The target is a DUF4440 domain-containing protein from Micrococcales: MTAITDDLPAQLIHQEHEGWDAVCRGDGGTFYHHAMTPDGVLIVEDGIIERDAAIAALEGQTWDSYTMSEHRIVRLGERAAVLVYRVIAHRASQVLERRMATTYTYVEGRWRVAAHQQTRIR

The starting design is a 91-residue minibinder: MEEIEKVKIKKKNFEYEYTISKDRAVLKFKDKNGNYASLLIDKKGKKLEELETSLKFFFKFLEEQGYLEDLLKVRGMTAEELKEKLKKFFQ

Predicted complex (target, then binder):
């Protein structure tokens, strides 16, 4: 069943997890080419990255490991929600630790990313 | 992709997957609350100290979630034995 249900947190957490798995495999660009809305954006400390630039940046990155935890869902309506969570990711000697907010909208029978924000944890 | 070893553990509150192939090892964990951990170990371009760092954080996460002892019991080995097994994969 692909309709919006009481399982919303599980659906969005699963999709977010699949995106991270794709990034770890080096398939992040392909994944988000299909999983972002046409006007989707990435929001980081340095500004706003448009969809195509975000996809291109993901093509150049891999991570060796990640963890996801501390999930919270903010429902915006039947067809929109924000997934908030904590990520720790590792690559060689690099560590990324962030609070993530991914805004999903349900279009064309699927949840798609409209915005993804990363906030440094301090 | 040729699998040399695969272990999949499914329990009431968590799932764990361990796959070793020729050039890659994958460890995955998830629980019913949506907590996820994934570790991909690729032989190419990696150093042993990078492997040890990644393993440390993977095990630390499992310990923090309260699953490490249960996983190791079902796996039938200590954390050190599992680390040594993975280090041998890289040699």
């Amino acid at each position: 069943m692909t309709a919006i249900t009481d399982d919303l947190p599980a659906q969005l957490i699963h999709q977010e997890h699949e995106g991270w798995d794709a990034v770890c495999r080096g398939d992040g660009g392909t994944f988000y080419h299909h999983a972002m809305t046409p006007d989707g954006v990435l929001i980081v400390e340095d500004g706003i990255i448009e969809r195509d630039a975000a996809i291109a940046a993901l093509e150049g990155q891999t991570w060796d490991s990640y963890t996801m935890s501390e999930h919270r869902i903010v429902r915006l309506g039947e067809r929109a929600a924000v997934l908030v969570y904590r990520v720790i990711a590792h690559r060689a000697s690099q560590v990324l630790e962030r609070r993530m907010a991914t805004t999903y909208t349900y279009v064309e029978g699927r949840w798609r990313v409209a915005a993804h924000q990363q906030t440094r944890i301090r | 992709m040729e699998e040399i070893e695969k272990v999949k553990i499914k329990k009431k509150n968590f799932e764990y997957e361990y796959t070793i192939s020729k050039d890659r090892a994958v460890l995955k964990f998830k629980d019913k609350n949506g907590n996820y951990a994934s570790l991909l170990i690729d032989k190419k371009g990696k150093k042993l100290e990078e492997l040890e760092t990644s393993l440390k954080f993977f095990f630390k996460f499992l310990e923090e979630q309260g699953y490490l002892e249960d996983l190791l019991k079902v796996r039938g080995m200590t954390a050190e034995e599992l680390k040594e097994k993975l280090k041998k994969f890289f040699q």

The site centres on the target strand from Asp64 to Ser69, flanked by a helix bearing Ile13, His17, Asp21 and Arg25, and by His90 on another strand. The binder's fourth strand pairs with the target strand through backbone hydrogen bonds, with its third strand and first helix close by.

All structures and outcomes here are a model's predictions, plausible but untested by experiment. Every mutation is in the binder, and each variant is built on and compared with the incumbent, the best design so far.

## Variant 1

Problem: Asn35, on the binder's pairing strand, rests against target Ser69. What does Asn35Thr do?

Solution: It ranks lower. Threonine only grazes target Met68, Ser69 and His71, so its shorter, branched side chain probably fills this spot less well.

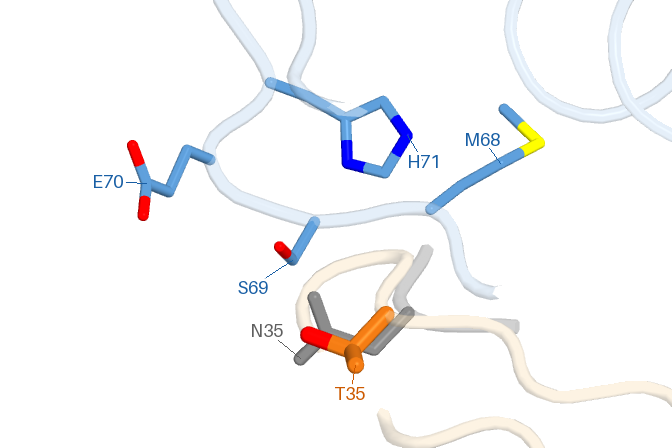
Asn35Thr near target Met68, Ser69 and His71, with the old side chain gray, the new one orange and target residues blue. Only one of the repeated predictions is pictured each time, with dashes for its possible hydrogen bonds; only those that persist from model to model count as bonds in the text.

## Variant 2

Problem: Binder Gly34 lightly brushes target Ile13, Met68 and His71. How does Gly34Trp fare?

Solution: The ranking is essentially unchanged, and the incumbent stays. Tryptophan lies against target Ala10 and Ile13, but this added contact may only offset the cost of replacing a flexible glycine.

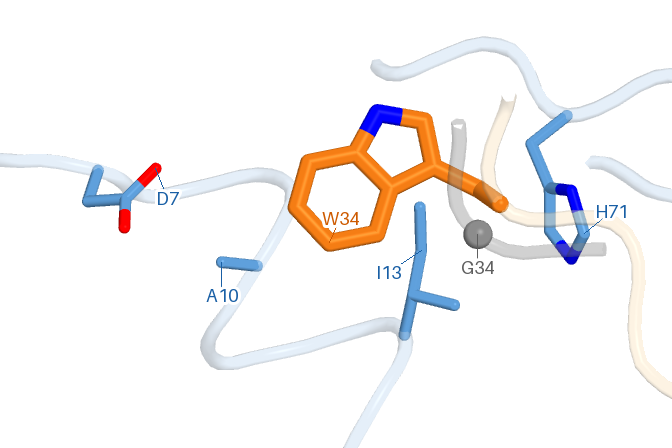
Gly34Trp beside target Ala10, Ile13 and His71.

## Variant 3

Problem: Binder Asn33, in a loop, skims target His71. On the pairing strand, Ala37 skims target Tyr66 and Thr67, and Leu39 leans on target Ser65. What follows from Asn33Phe, Ala37Val and Leu39Asp together?

Solution: A large predicted loss follows, and the binder cannot be placed reliably. Aspartate could be repelled by target Asp64, though any of the three mutations may be responsible.

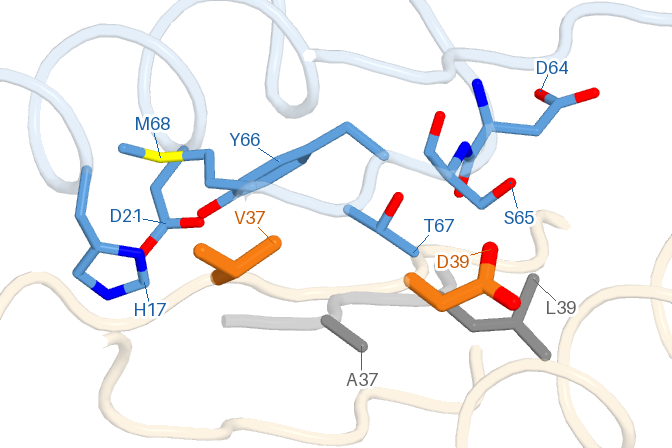
Leu39Asp and Ala37Val, overlaid on the earlier design's pose, along target Asp64 to Met68.

## Variant 4

Problem: Binder Leu39 meets target Ser65, while on the binder's helix Glu50 meets target Ala92 and Phe61 covers target Thr67 and Ser69. Where do Leu39His, Glu50Arg and Phe61Leu leave the design?

Solution: It ranks far lower, with no dependable binding arrangement. Disturbing strand and helix contacts together may remove too much support.

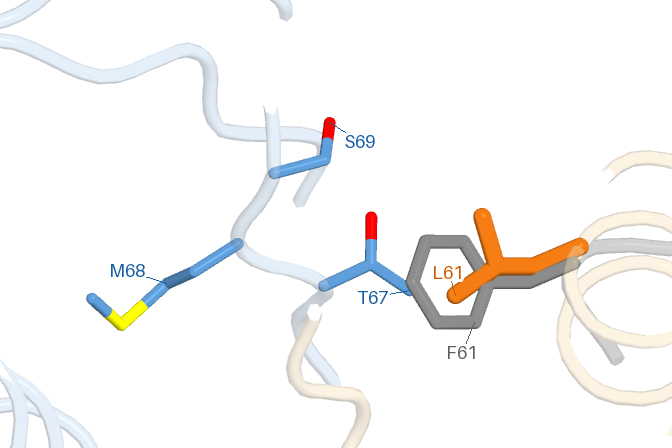
Phe61Leu near target Thr67, Met68 and Ser69.

## Variant 5

Problem: What happens with Leu39His alone, at that same contact with target Ser65?

Solution: This is a predicted loss, milder than the triple mutant's. Histidine hardly reaches target Asp64 and Ser65, and binder Phe61 loses its contact with target Ser69. Leucine seems to fit here better than a flat, polar ring.

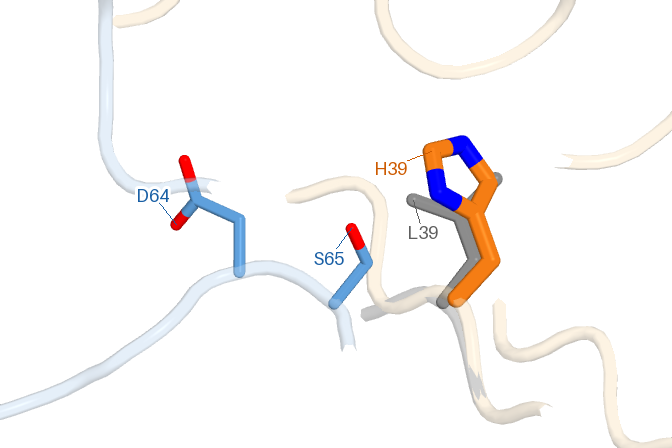
Leu39His beside target Asp64 and Ser65.

## Variant 6

Problem: Binder Ala37 grazes target Tyr66 and Thr67. From the binder's helix, Phe57 lies on target His90, and Phe61 on target Thr67 and Ser69. How do Ala37Glu, Phe57Asn and Phe61Tyr compare?

Solution: The predicted loss is large, and the binder's position becomes uncertain. All three add polarity to a nonpolar patch, which plausibly makes it costlier to bury.

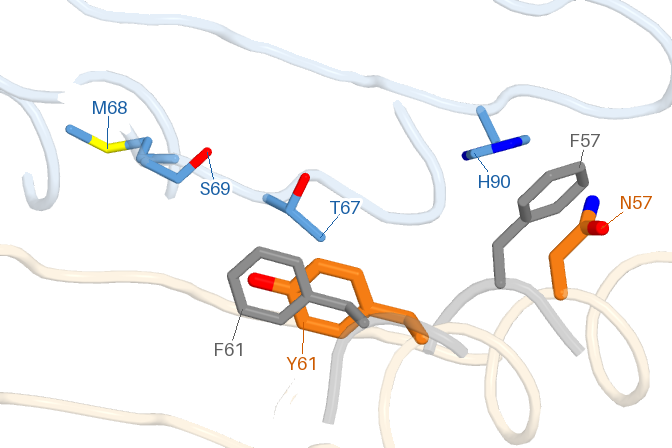
Phe57Asn and Phe61Tyr, overlaid on the earlier design's pose, near target Thr67, Ser69 and His90.

## Variant 7

Problem: Neither binder Lys30, on the third strand, nor Ile41, on the fourth, keeps steady contact with the target. What comes of Lys30Ile with Ile41Met?

Solution: The pair ranks higher and is carried forward. Isoleucine just reaches target His17, while methionine settles against target Asp64. Methionine's longer reach may extend the interface, but neither mutation is tested alone.

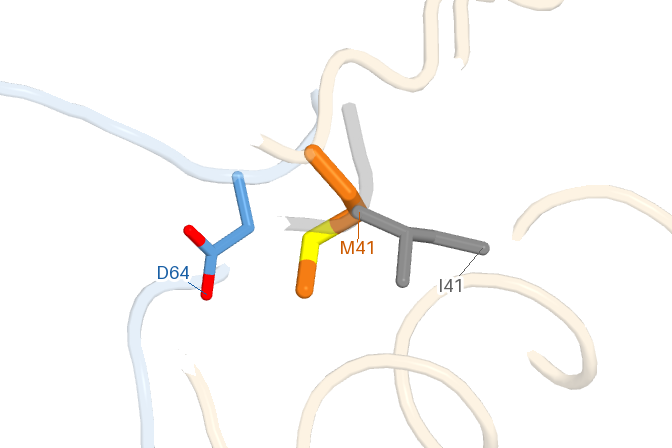
Ile41Met beside target Asp64.

## Variant 8

Problem: Binder Gly34 has only glancing contact with target Ile13, Met68 and His71. What about Gly34Val?

Solution: It ranks lower. Valine sits against target Ile13 and binder Phe57 gains contact with target Val95, but binder Tyr36 loses a hydrogen bond to target Asp21. Since the larger tryptophan is tolerated in the starting design, branching next to the backbone is a likelier cause than size.

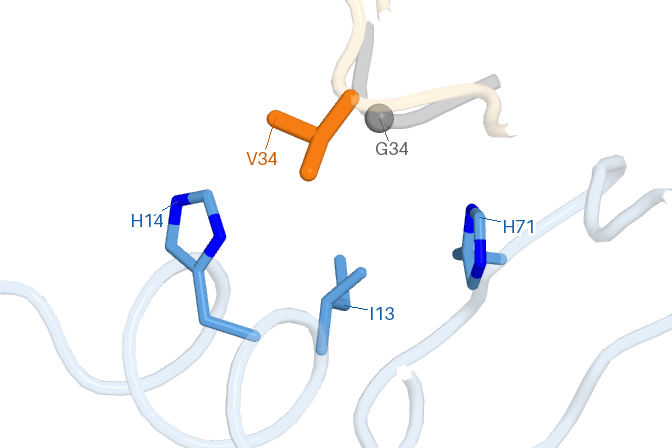
Gly34Val near target Ile13, His14 and His71.

## Variant 9

Problem: On the binder's third strand, Arg24 brushes target Arg25, and Lys28 forms a salt bridge with target Asp21. What is the effect of Arg24Ala plus Lys28Arg?

Solution: The result is a predicted loss. Alanine makes no lasting contact, and the new arginine keeps the salt bridge but sits near target Arg25. Repulsion between these positive charges may contribute, as may the removal of binder Arg24.

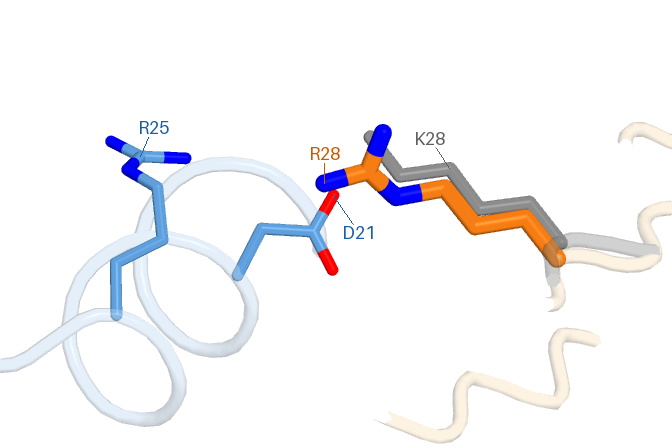
Lys28Arg with target Asp21 and Arg25.

## Variant 10

Problem: Binder Ser38 lies against target Tyr66 and pairs with its backbone, and binder Phe57 rests on target His90. How do Ser38Asn and Phe57Thr rank?

Solution: They rank lower. Those contacts persist, and hydrogen bonds appear from asparagine to target Asp21 and from threonine to target His90. Polar groups must shed water to form such bonds, so the return may be too small to replace an aromatic ring.

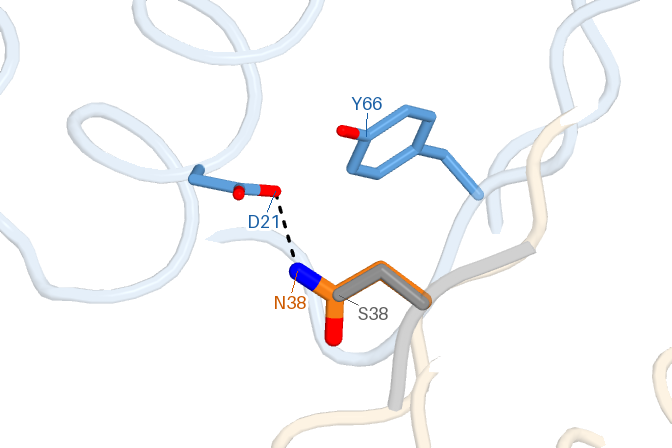
Ser38Asn with target Asp21 and Tyr66.

## Variant 11

Problem: Binder Met41 contacts target Asp64, and binder Phe57 contacts target His90. What do Met41Val and Phe57Arg bring?

Solution: They bring a predicted loss. Arginine touches and hydrogen-bonds to target His90, and binder Glu50 no longer sits near the like charge of target Asp64, but valine has no steady contact. Losing methionine's reach, phenylalanine's ring or both probably outweighs those benefits.

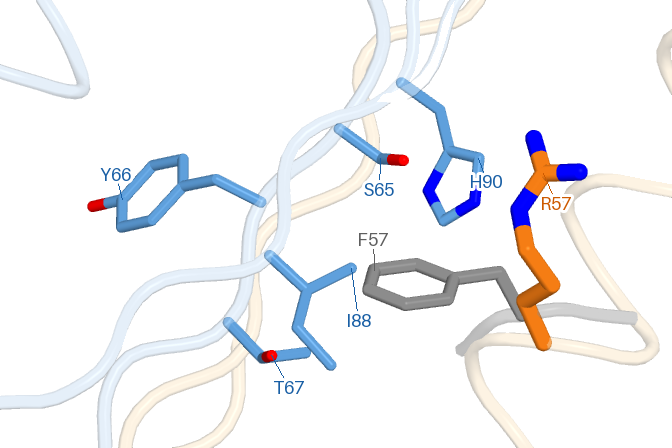
Phe57Arg near target Thr67, Ile88 and His90.

## Variant 12

Problem: Ser54, on the binder's helix, scarcely reaches target Asp64 and Ser65. What does Ser54Asn change?

Solution: It gives a predicted gain and becomes the incumbent. Asparagine nestles against target Ser65 and hydrogen-bonds to it. The longer side chain apparently spans a gap without sacrificing another contact.

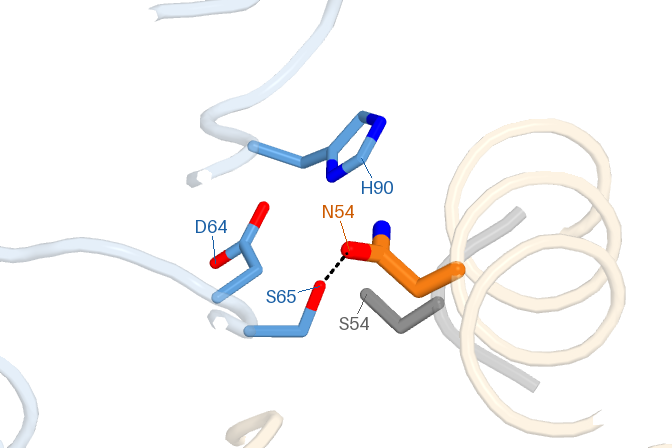
Ser54Asn with target Asp64, Ser65 and His90.

## Variant 13

Problem: Binder Phe57 still lies on target His90. How does Phe57Asn fare by itself?

Solution: It ranks far lower. Asparagine holds no steady contact and the binder shifts, parting its Met41 from target Asp64 and its Glu50 from target Ala92. This suggests that the ring helps seat the whole binder.

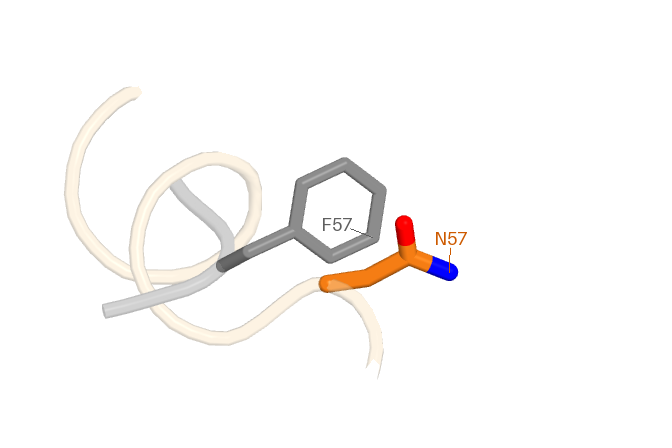
Phe57Asn, with the old binder overlaid on the new pose and no target residue close enough to draw.

## Variant 14

Problem: Binder Tyr36 lies against target His17, Asp21 and Tyr66, hydrogen-bonding to that aspartate and to the backbone of target Met68. Binder Phe57 covers target His90, and binder Phe61 target Thr67 and Ser69. What results from Tyr36Leu, Phe57Arg and Phe61Tyr?

Solution: There is a large predicted loss, and no trustworthy placement. Leucine lacks tyrosine's ring and hydroxyl, a likely cost that cannot be separated from the helix mutations.

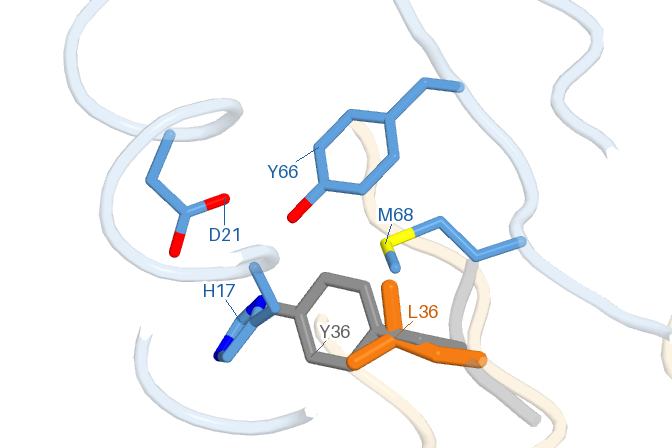
Tyr36Leu among target His17, Asp21, Tyr66 and Met68.

## Variant 15

Problem: The binder's loop residue Asn33 grazes target Ile13 and His71. Where does Asn33His land?

Solution: It ranks far lower, and the model cannot settle on a complex. Such faint contacts do not explain so large an effect. Asparagine may support the loop's shape, which would also fit the variant containing Asn33Phe.

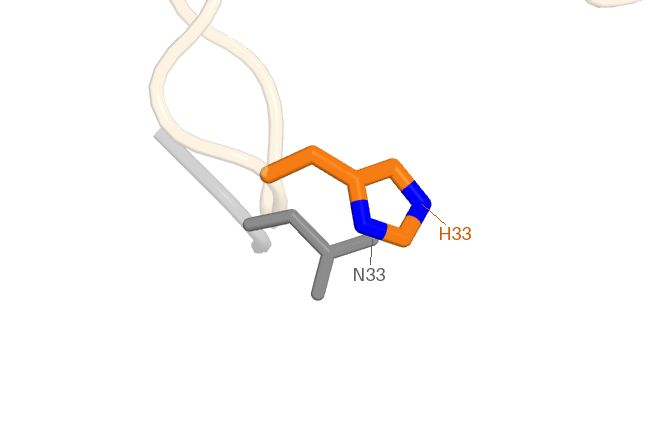
Asn33His, overlaid on the earlier design's pose, with no target residue close enough to draw.

## Variant 16

Problem: Lys46, in a binder loop, forms a salt bridge with target Asp64. What does Lys46Ile do?

Solution: It causes a large predicted loss. Isoleucine finds no lasting partner, and binder Met41 also comes off target Asp64. The charge pair probably secures this end of the interface.

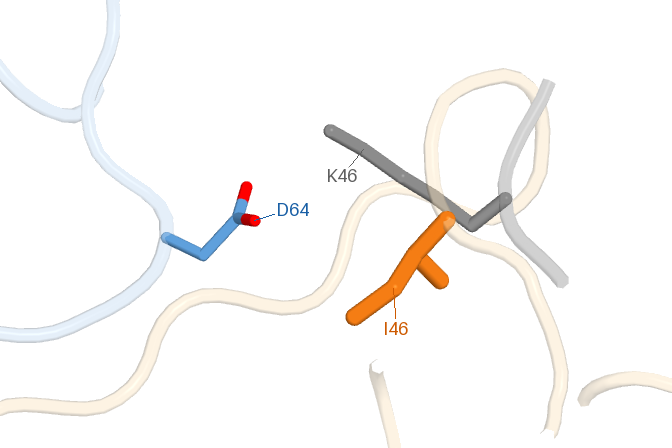
Lys46Ile near target Asp64.

## Variant 17

Problem: How does Lys46Val fare at that same salt bridge to target Asp64?

Solution: It also ranks lower, though less severely. Valine makes no steady contact either, pointing again to the missing charge. Binder Met41 keeps its contact this time, which may explain the difference.

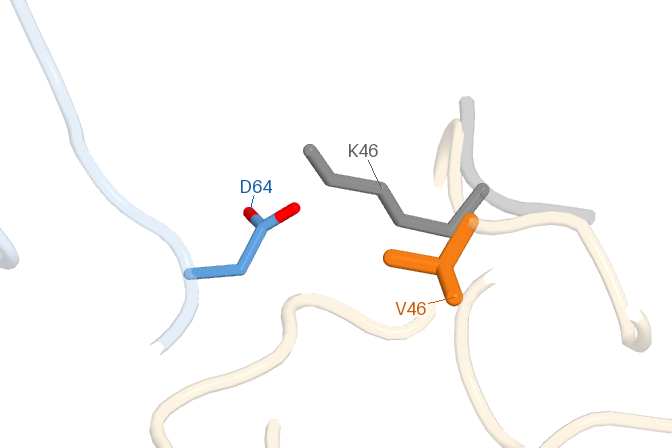
Lys46Val near target Asp64.

## Variant 18

Problem: Binder Tyr18, on the second strand, has no steady target contact. Binder Lys28 forms its salt bridge with target Asp21, and binder Leu40 pairs with the backbone of target Asp64. What comes of Tyr18Gln, Lys28Arg and Leu40Asn?

Solution: Together they give a predicted gain and are kept. Glutamine stays off the target, and asparagine preserves the backbone bond. Arginine loses the salt bridge and lies near target Arg25, while binder Glu50 leaves target Ala92. These contacts do not explain the gain, and no single mutation can take the credit.

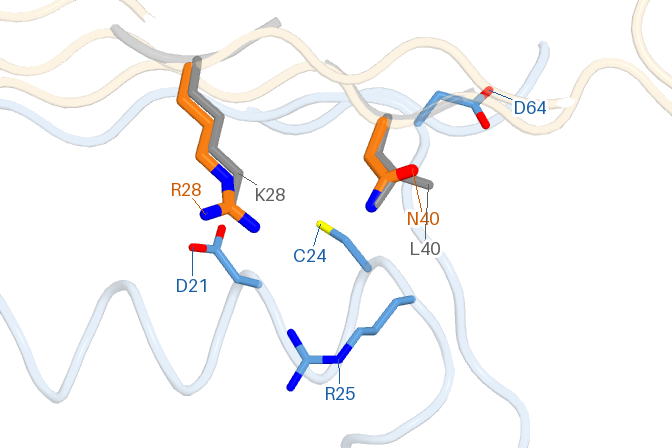
Leu40Asn and Lys28Arg with target Asp21, Arg25 and Asp64.

## What the target wants

The best design overall is variant 18: MEEIEKVKIKKKNFEYEQTISKDRAVLRFIDKNGNYASLNMDKKGKKLEELETNLKFFFKFLEEQGYLEDLLKVRGMTAEELKEKLKKFFQ

It carries Tyr18Gln, Lys28Arg, Lys30Ile, Leu40Asn, Ile41Met and Ser54Asn, ranks far higher than the start, and has a confidently predicted interface.

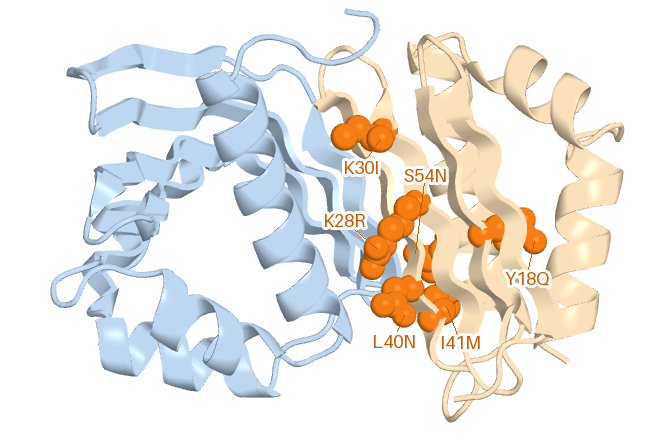
The final complex, with the target pale blue, the binder pale orange and side chains that differ from the start as orange spheres.

The predictions favor a binder strand whose positions 36, 38 and 40 pair with the backbone of target Met68, Tyr66 and Asp64. Along it, they favor asparagine at 35 and leucine at 39, and the best design retains Tyr36 against the target's helix. Near target Asp64 they favor a positive lysine at binder position 46, and perhaps a long methionine at 41. On the binder's helix, they favor a hydrogen-bonding asparagine at 54 for target Ser65 and an aromatic phenylalanine at 57 for target His90. Binder Phe61 covers target Thr67 and Ser69, although, like Tyr36, it is only mutated in combination.

The predictions argue against polar replacements for binder Phe57 or Leu39, nonpolar ones for Lys46, rings at 33, valine at 34 and threonine at 35. They favor adding a hydrogen bond where the existing packing can stay intact.